# Reshaping a minibinder against a 16S rRNA methyltransferase

A tyrosine on one of the target's strands lay within reach of two binder helices at once. Nearby were several arginines, a hydrophobic patch and a leucine-rich N-terminal loop. The target was the 16S rRNA (guanine966-N2)-methyltransferase of Actinomycetes, and the design was a three-helix minibinder of 67 residues. Every structure and binding effect described here was predicted by computation rather than measured.

Target sequence: MLALLGPLDGLRVADLYAGSGAVGLEALSRGAAHALLVESHPRAMKVIRENAGTLGLPGAVPCADKVERLVRKAPDEPYDLIFADPPYALADASVTALLEALRDNGWASPDALVVVERGARGPALEWPDGYEAERERRYGEAVFWYGRAVGR

Starting binder: GSSEARERAHRIFRIIIYINHFYREPGNIDALIEVLREELRYAREEGDSPEYIAELEELIAEAEAER

Computed backbone of the complex, before any changes:
């Protein structure tokens, strides 16, 4: 495949709304120490566990939970790379609340990269205090919003 | 330094997201190439690092060879 990608040596990745877990599992294959794979649907979680088992990558952590519930608790350690791909129908205020919870409950390490995918037809993502908006990328019907956790 | 390693890790994570979002189905290599070319255009326009531009160029070349 694309073997030119370098390693994510030792970093901790949170793949929120993980689906098949592909983003988090790819990060593990490139050196991440830990990938949290959050998915609330049992069929999708079965796929995540099967994919992680097939790859045999230490550090895959399947988490059968709803993101909004999970992020209200502090994790054992903060995350360096966070991807959130919520359903496009999720209200914008709920996405803002997610980002606030990540900030308030110790999910983002200093200078963590936080990436949020939204539908292209919605308003611009509003980053709460404690984040610096870094870039926006529009590809078809998706917009990827990149921010840095800089602390309050 | 560790700042340079962090910036490289952020670039790699962005590329992983694009690959997994757009190259989800076997045989959709053309969609991946399109997205990588557009990201290269952004990188050039924004004056991104020469390292990132070279990484994107190499990824595009590899994807084209697999087509």
């Amino acid at each position: 495949m694309l073997a030119l990608l370098g390693p994510l040596d030792g970093l901790r990745v949170a793949d929120l709304y993980a689906g098949s877990g592909a983003v988090g599992l790819e990060a593990l294959s490139r050196g991440a120490a830990h990938a949290l794979l959050v998915e609330s649907h049992p069929r999708a979680m079965k796929v995540i566990r099967e994919n992680a088992g097939t790859l045999g990558l230490p550090g895959a952590v399947p988490c059968a939970d709803k993101v909004e519930r999970l992020v209200r608790k502090a994790p054992d350690e903060p995350y360096d790379l966070i991807f959130a791909d919520p359903p496009y129908a999720l209200a914008d205020a709920s996405v803002t609340a997610l980002l606030e919870a990540l900030r308030d409950n110790g999910w983002a390490s200093p200078d963590a990269l936080v990436v949020v995918e939204r539908g292209a037809r919605g308003p611009a993502l509003e980053w709460p205090d404690g984040y610096e908006a870094e870039r926006e990328r529009r590809y078809g019907e998706a917009v990827f919003w990149y921010g840095r956790a800089v602390g309050r | 330094g560790s700042s340079e390693a962090r910036e490289r890790a952020h670039r790699i994570f962005r590329i992983i997201i694009y690959i997994n979002h757009f190259y989800r189905e076997p045989g959709n290599i053309d969609a991946l190439i399109e997205v990588l070319r557009e990201e290269l255009r952004y990188a050039r326009e924004e004056g991104d690092s020469p390292e990132y531009i070279a990484e994107l160029e190499e990824l595009i070349a590899e994807a084209e060879a697999e087509r």

The binder's first helix covered the hydrophobic patch, its second faced the tyrosine, target Tyr139, and its third met the N-terminal loop. Each trial made swaps in the best binder so far, called the template.

## Trial 1: His10→Glu, Tyr18→Leu, Asp48→Glu

In the first helix, His10 hydrogen-bonded to target Arg148 and Tyr18 to target Tyr146, while loop residue Asp48 paired with target Arg135. The binder carrying these swaps outperformed the starting design in predicted binding and became the template.

Glu10 formed a salt bridge with target Arg148, and Glu48 reached both Arg135 and Arg137. Leu18 lost the hydrogen bond but stayed against target Tyr139 and Phe144. Better pairing with the arginines probably helped, though no swap was tested alone.

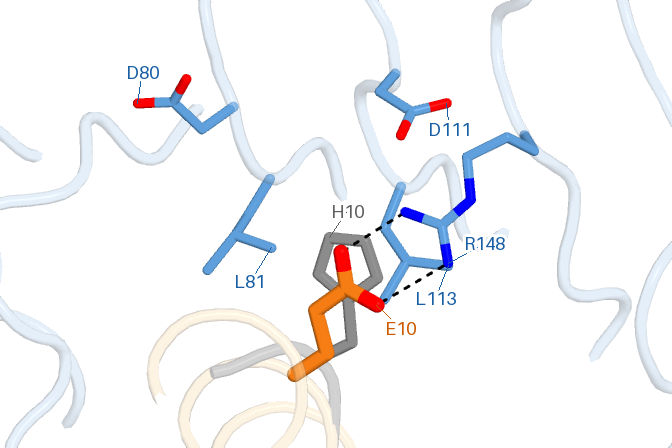
His10→Glu, with the old side chain gray, the new one orange, and target residues including Leu113 and Arg148 blue. The close-ups each come from a single predicted structure, whose polar contacts are dashed; the text follows the consensus of the predictions, so the two can differ.

## Trial 2: Glu10→Arg, Phe13→Ile, Ile16→Arg

Glu10 paired with target Arg148. Further along the first helix, Phe13 nestled among target Val13, Val23, Leu81 and Phe83, and Ile16 touched Val23 and Glu26. With these swaps applied, binding was predicted to weaken sharply.

No reliable bound structure emerged. Plausibly, Arg10 repelled target Arg148 while the other swaps spoiled the hydrophobic fit.

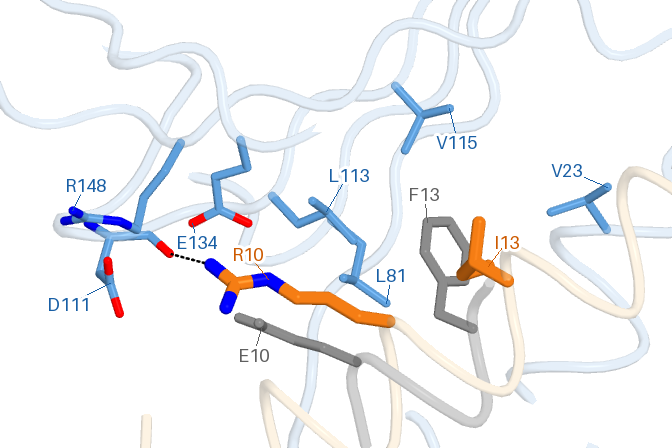
Phe13→Ile and Glu10→Arg near target Val23, Leu81, Leu113 and Arg148.

## Trial 3: Glu10→Gln, Phe13→Glu, Glu39→Ile

Glu10 bridged to target Arg148, Phe13 occupied the hydrophobic patch, and second-helix Glu39 bonded to target Arg137 and Tyr139. The sequence containing these swaps was modelled as binding far more loosely.

Its placement was uncertain. Removing salt-bridging acids while putting a charge on a nonpolar surface was probably costly.

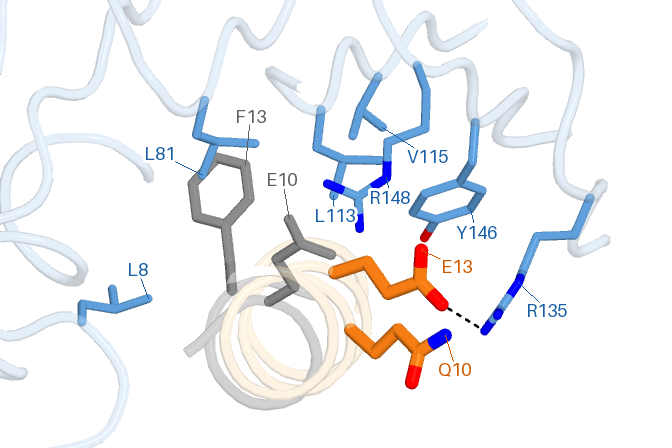
Phe13→Glu and Glu10→Gln with target Leu81, Leu113, Val115 and Arg148.

## Trial 4: Ala9→Glu, Leu32→Met

First-helix Ala9 rested on target Leu8, and second-helix Leu32 on target Met1. The predicted effect of the pair was weaker binding.

Glu9 touched target Leu8 and Leu11, which offered its charge no partner. Met32 made no lasting contact, and binder Glu58 left target Leu4, suggesting a poorer hold on the loop.

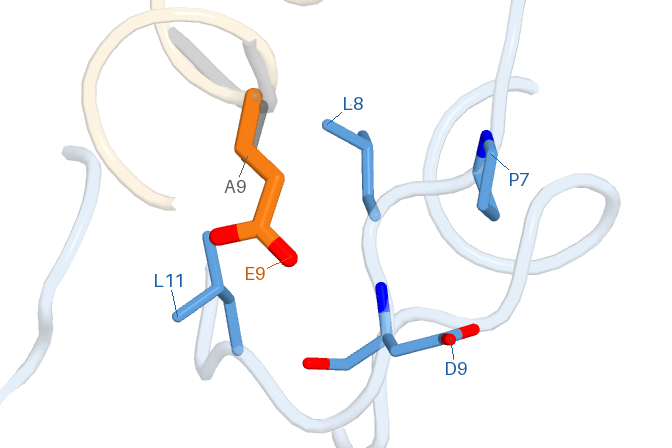
Ala9→Glu beside target Pro7, Leu8, Asp9 and Leu11.

## Trial 5: Phe13→Asp, Leu18→Glu

Phe13 sat in the hydrophobic patch, and Leu18 lay against target Tyr139 and Phe144. Computed engagement of the target by this variant waned drastically.

The binder could not be placed with confidence. Carboxylates give up their surrounding water reluctantly, and these largely nonpolar surfaces presumably offered little in return.

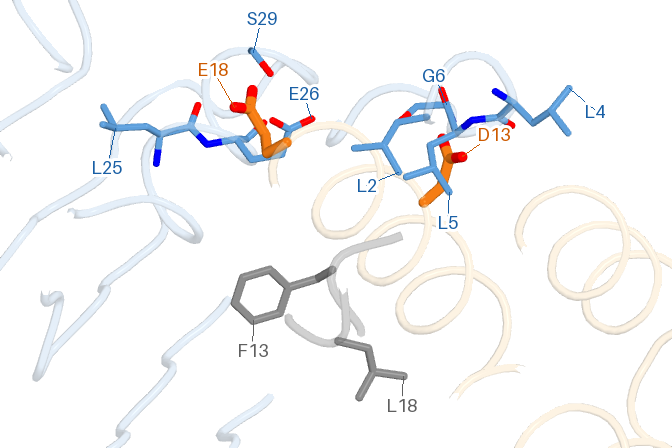
Phe13→Asp and Leu18→Glu, laid onto the template's pose, with target residues including Leu2, Leu5 and Glu26.

## Trial 6: Phe13→Val, Glu58→Trp

Phe13 reached target Val13, Val23, Leu81 and Phe83, while third-helix Glu58 touched target Leu4. Given these swaps, the variant was expected to fall short of the template in binding.

The binder's new valine touched only target Leu81 and Leu113, and Trp58 found no stable partner. Valine was apparently too short to span the patch, though the lost loop contact may also have mattered.

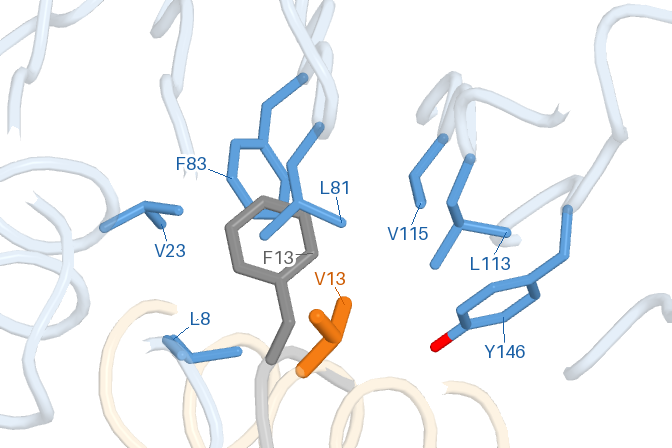
Phe13→Val among target Val23, Leu81, Phe83 and Leu113.

## Trial 7: Phe13→Ile, Glu46→Met, Glu58→Phe

Phe13 filled the patch, second-helix Glu46 paired with target Arg137, and Glu58 lay on target Leu4. This binder greatly underperformed the template in predicted binding.

There was no dependable structure to inspect. Isoleucine probably could not replace the flat ring, but the milder result with valine suggested that the accompanying swaps, one of which removed a salt bridge, contributed.

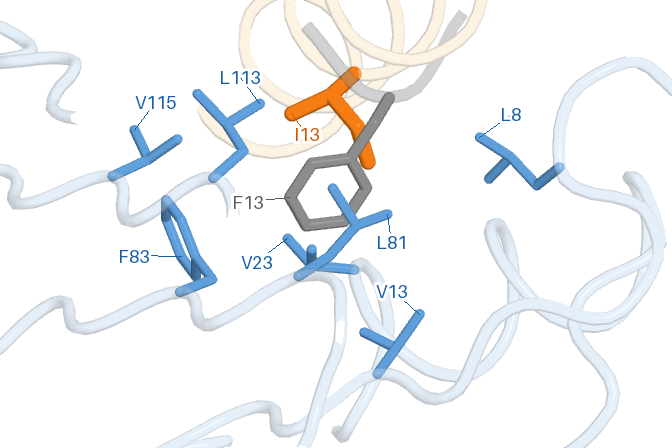
Phe13→Ile with target Val13, Val23, Leu81 and Phe83.

## Trial 8: Glu10→Leu, Glu66→Phe

Glu10 touched target Leu113 and paired with Arg148, while Glu66, near the binder's end, grazed target Met1. With both swaps applied, binding was expected to weaken.

Leu10 lay against target Leu81 and Leu113, and Phe66 made no persistent contact. The added packing may have been too little to repay the lost salt bridge, even though binder Glu7 now paired with target Arg148.

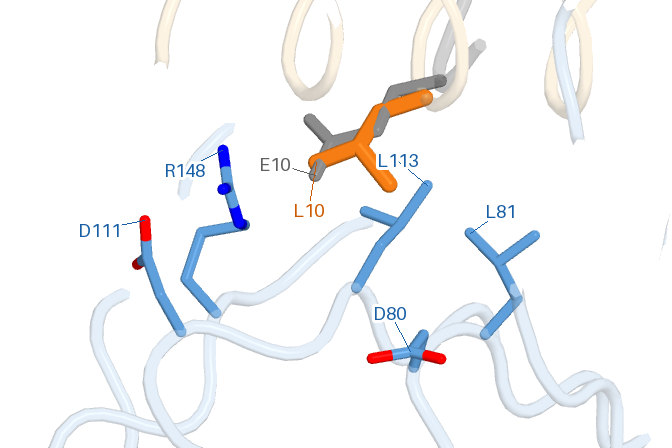
Glu10→Leu near target Leu81, Leu113 and Arg148.

## Trial 9: Arg8→Phe, Ile15→Val, Ile16→Lys

In the first helix, Arg8 brushed the target's N-terminal loop, Ile15 touched target Leu5, and Ile16 met Val23 and Glu26. The resulting sequence was predicted to bind much more loosely.

No trustworthy pose was found. A charge beside target Val23 and less packing on Leu5 were possible causes that could not be separated.

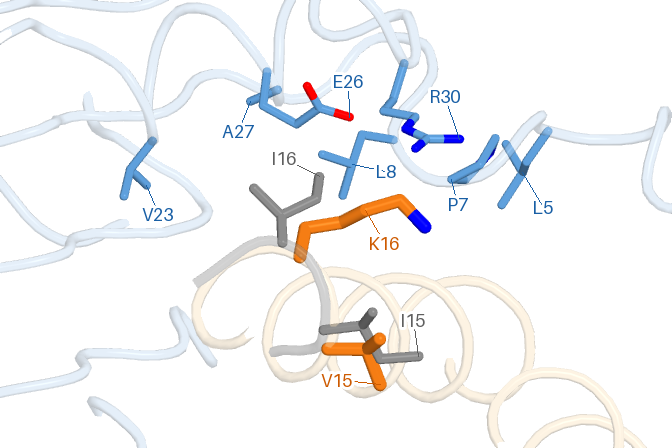
Ile16→Lys and Ile15→Val with target Leu5, Val23, Glu26 and Arg30.

## Trial 10: Phe22→Ala, Glu46→Asp

Phe22, late in the first helix, leaned on target Tyr139, and Glu46 paired with target Arg137. The computed effect was much stronger binding, and both swaps entered the template.

Asp46 kept the salt bridge, Ala22 had no regular partner, and binder His21 lost its hydrogen bond to target Glu117. These contacts did not explain the gain.

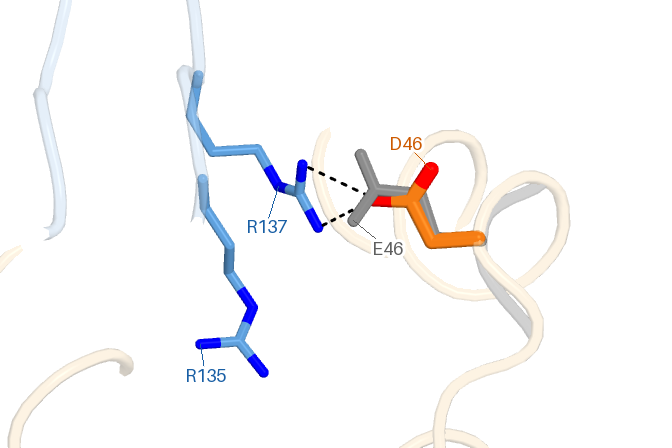
Glu46→Asp beside target Arg135 and Arg137.

## Trial 11: Leu32→Ile, Glu58→Asp

Leu32 touched target Met1, and Glu58 touched target Leu4. Predicted engagement of the target by this variant waned.

Ile32 lost its contact, Asp58 only skimmed Leu4, and binder Ile19 left target Leu2. Even conservative changes in branching and length seemed able to disturb the fit against this loop.

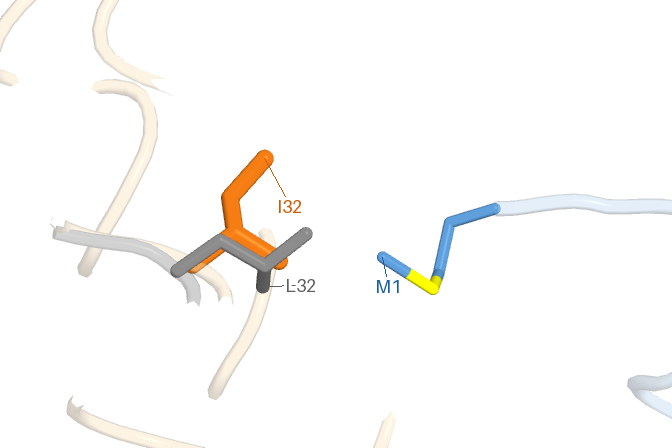
Leu32→Ile with target Met1.

## Trial 12: Arg14→Glu, Glu39→Asp, Leu59→Met

First-helix Arg14 lay against target Tyr146 and, despite their like charges, Arg135. Glu39 bonded to target Arg137 and Tyr139, and third-helix Leu59 touched Met1. Given these swaps, binding was expected to fall far short of the template's.

Glu14 gained a salt bridge to target Arg135, but Asp39 lost the bonds glutamate had made. The binder shifted, bringing Met59 onto target Arg30 and pulling its own Ile12 off the loop. The new charge pair apparently could not offset these disruptions.

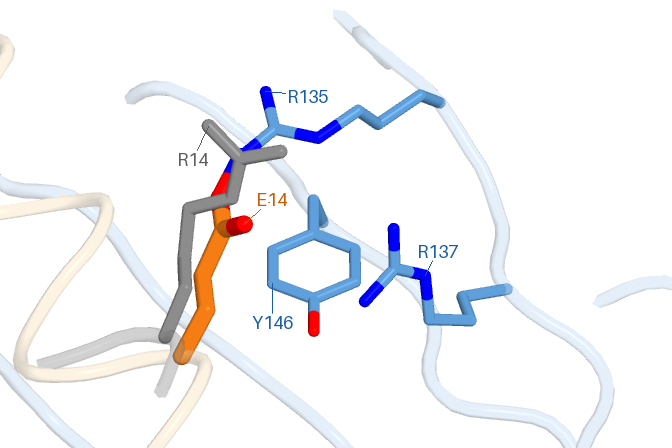
Arg14→Glu near target Arg135, Arg137 and Tyr146.

## Trial 13: Arg14→Tyr, Ile17→Trp, Tyr42→Gln

Arg14 touched target Arg135 and Tyr146, Ile17 fitted against Phe83, Val115 and Phe144, and second-helix Tyr42 covered target Arg137 and Tyr139. The binder carrying these swaps trailed the template by a wide margin in predicted binding.

Its position was unresolved. Tryptophan may have been too bulky for the space that Ile17 filled, although the other swaps could also have been responsible.

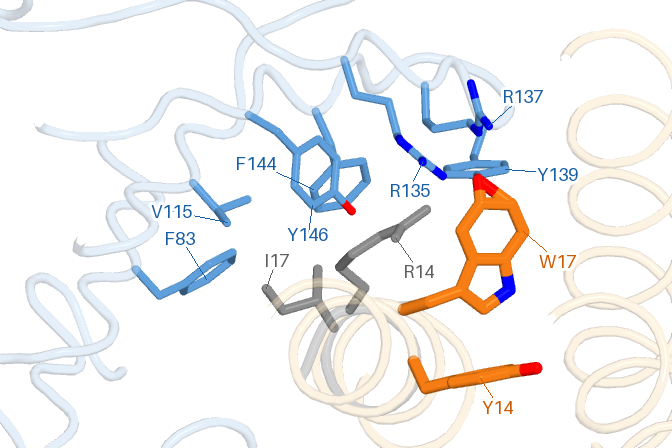
Ile17→Trp and Arg14→Tyr with target Phe83, Val115, Arg135 and Phe144.

## Trial 14: Ile16→Lys, Leu32→Tyr, Tyr42→Gln

Ile16 met target Val23, Glu26 and Ala27, Leu32 touched Met1, and Tyr42 lay on Arg137 and Tyr139. With these swaps applied, binding was predicted to weaken greatly.

Lys16 paired with target Glu26, but left Val23 and approached the positive Arg30. Tyr32 still touched Met1, while Gln42 kept a hydrogen bond to the backbone of target Arg138 but lost Tyr139. Lost packing and repulsion probably outweighed the new salt bridge.

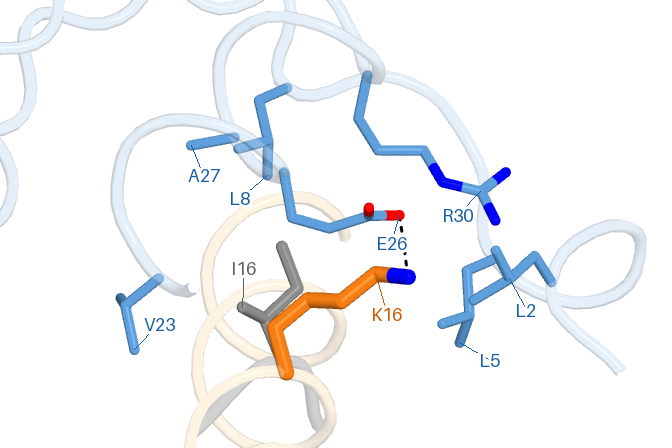
Ile16→Lys among target Leu5, Val23, Glu26 and Arg30.

## Trial 15: Ile12→Asn, Pro26→Gly

First-helix Ile12 lay along the target loop from Leu5 to Leu8, while Pro26, in a binder loop, had no consistent contact. The sequence containing these swaps was predicted to bind more tightly and became the template.

Asn12 hydrogen-bonded to the backbone of target Gly6 and Pro7. An amide suits the exposed backbone of a loop, which may explain the gain, although an indirect effect of Gly26 remained possible.

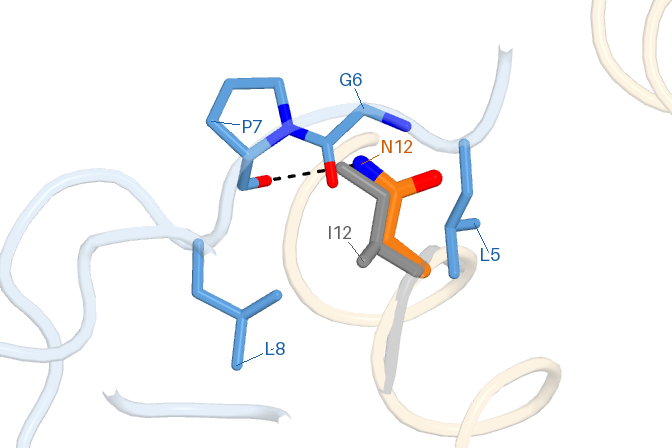
Ile12→Asn beside target Leu5, Gly6, Pro7 and Leu8.

## Trial 16: His21→Leu, Glu66→Met

First-helix His21 hydrogen-bonded to the backbone of target Tyr139 and touched Phe144, while Glu66 grazed target Met1. The predicted effect was binding neither clearly stronger nor weaker, so the template stayed.

Leu21 rested on target Tyr139 and Phe144, and Met66 reached Leu2. New packing may have roughly balanced the lost hydrogen bond.

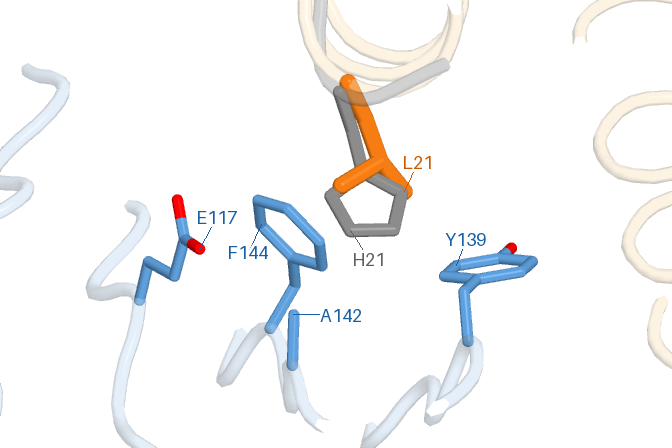
His21→Leu near target Glu117, Tyr139 and Phe144.

## Trial 17: Ala5→Phe, Glu10→Phe

Ala5, early in the first helix, scarcely reached target Asp9, while Glu10 touched Leu113 and paired with Arg148. Modelled engagement of the target persisted about unchanged, and neither swap was kept.

Phe5 found no lasting partner, but Phe10 spread across target residues including Leu11, Leu81, Leu113 and Arg148. Binder Glu7 again took up the salt bridge. The ring's broad packing perhaps compensated where leucine's had not.

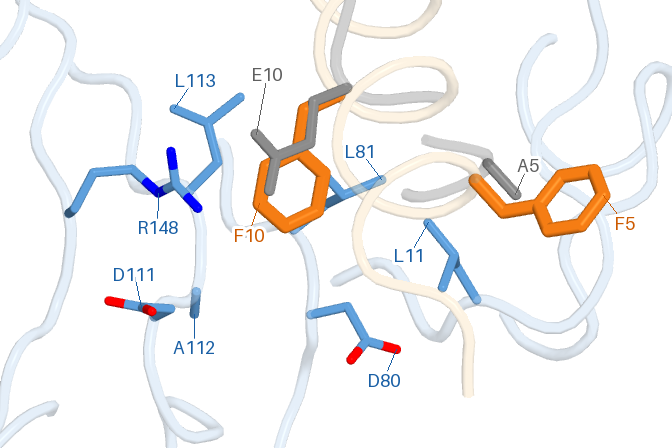
Glu10→Phe and Ala5→Phe with target Leu11, Leu81, Leu113 and Arg148.

## The final design

The best design came from trial 15 and was predicted to bind far better than the start, in a confidently modelled complex. It carried His10→Glu, Ile12→Asn, Tyr18→Leu, Phe22→Ala, Pro26→Gly, Glu46→Asp and Asp48→Glu.

Final binder: GSSEARERAERNFRIIILINHAYREGGNIDALIEVLREELRYAREDGESPEYIAELEELIAEAEAER

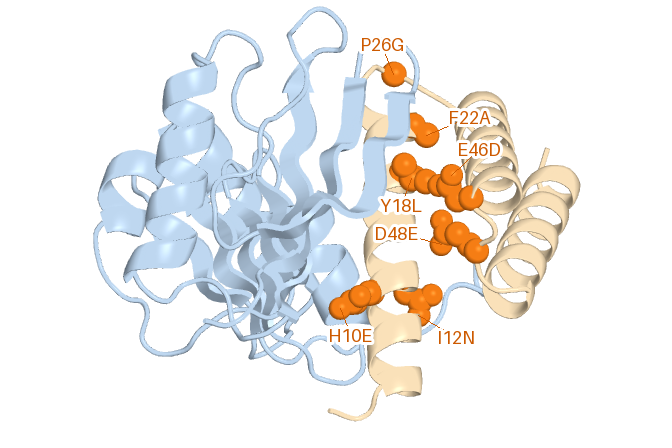
The final complex, with the target pale blue, the binder pale orange, and side chains that differ from the start as orange spheres.

## What this target wants from a binder

The predictions favored a first helix with a hydrophobic center: Phe13 spanning target Val23, Leu81 and Phe83, supported by Ile16 and Ile17. Around it they favored acids facing the target's arginines, with binder Glu10 at Arg148 and Glu39, Asp46 and Glu48 at the Arg135 and Arg137 pair. A broad aromatic ring was also tolerated at position 10.

Target Tyr139 was well served by binder Leu18, Glu39 and Tyr42, with no need for a ring at position 22. The target's N-terminal loop suited a hydrogen-bonding amide at binder position 12 and leucines at 32 and 59.

The predictions disfavored variants that shrank or charged binder position 13, put a positive charge at 16, enlarged 17, placed acids at 9 or 18, or replaced Glu39 or Tyr42. Because swaps always came in groups, these preferences remained inferences, best supported at positions 13 and 16, where every replacement tried accompanied weaker predicted binding.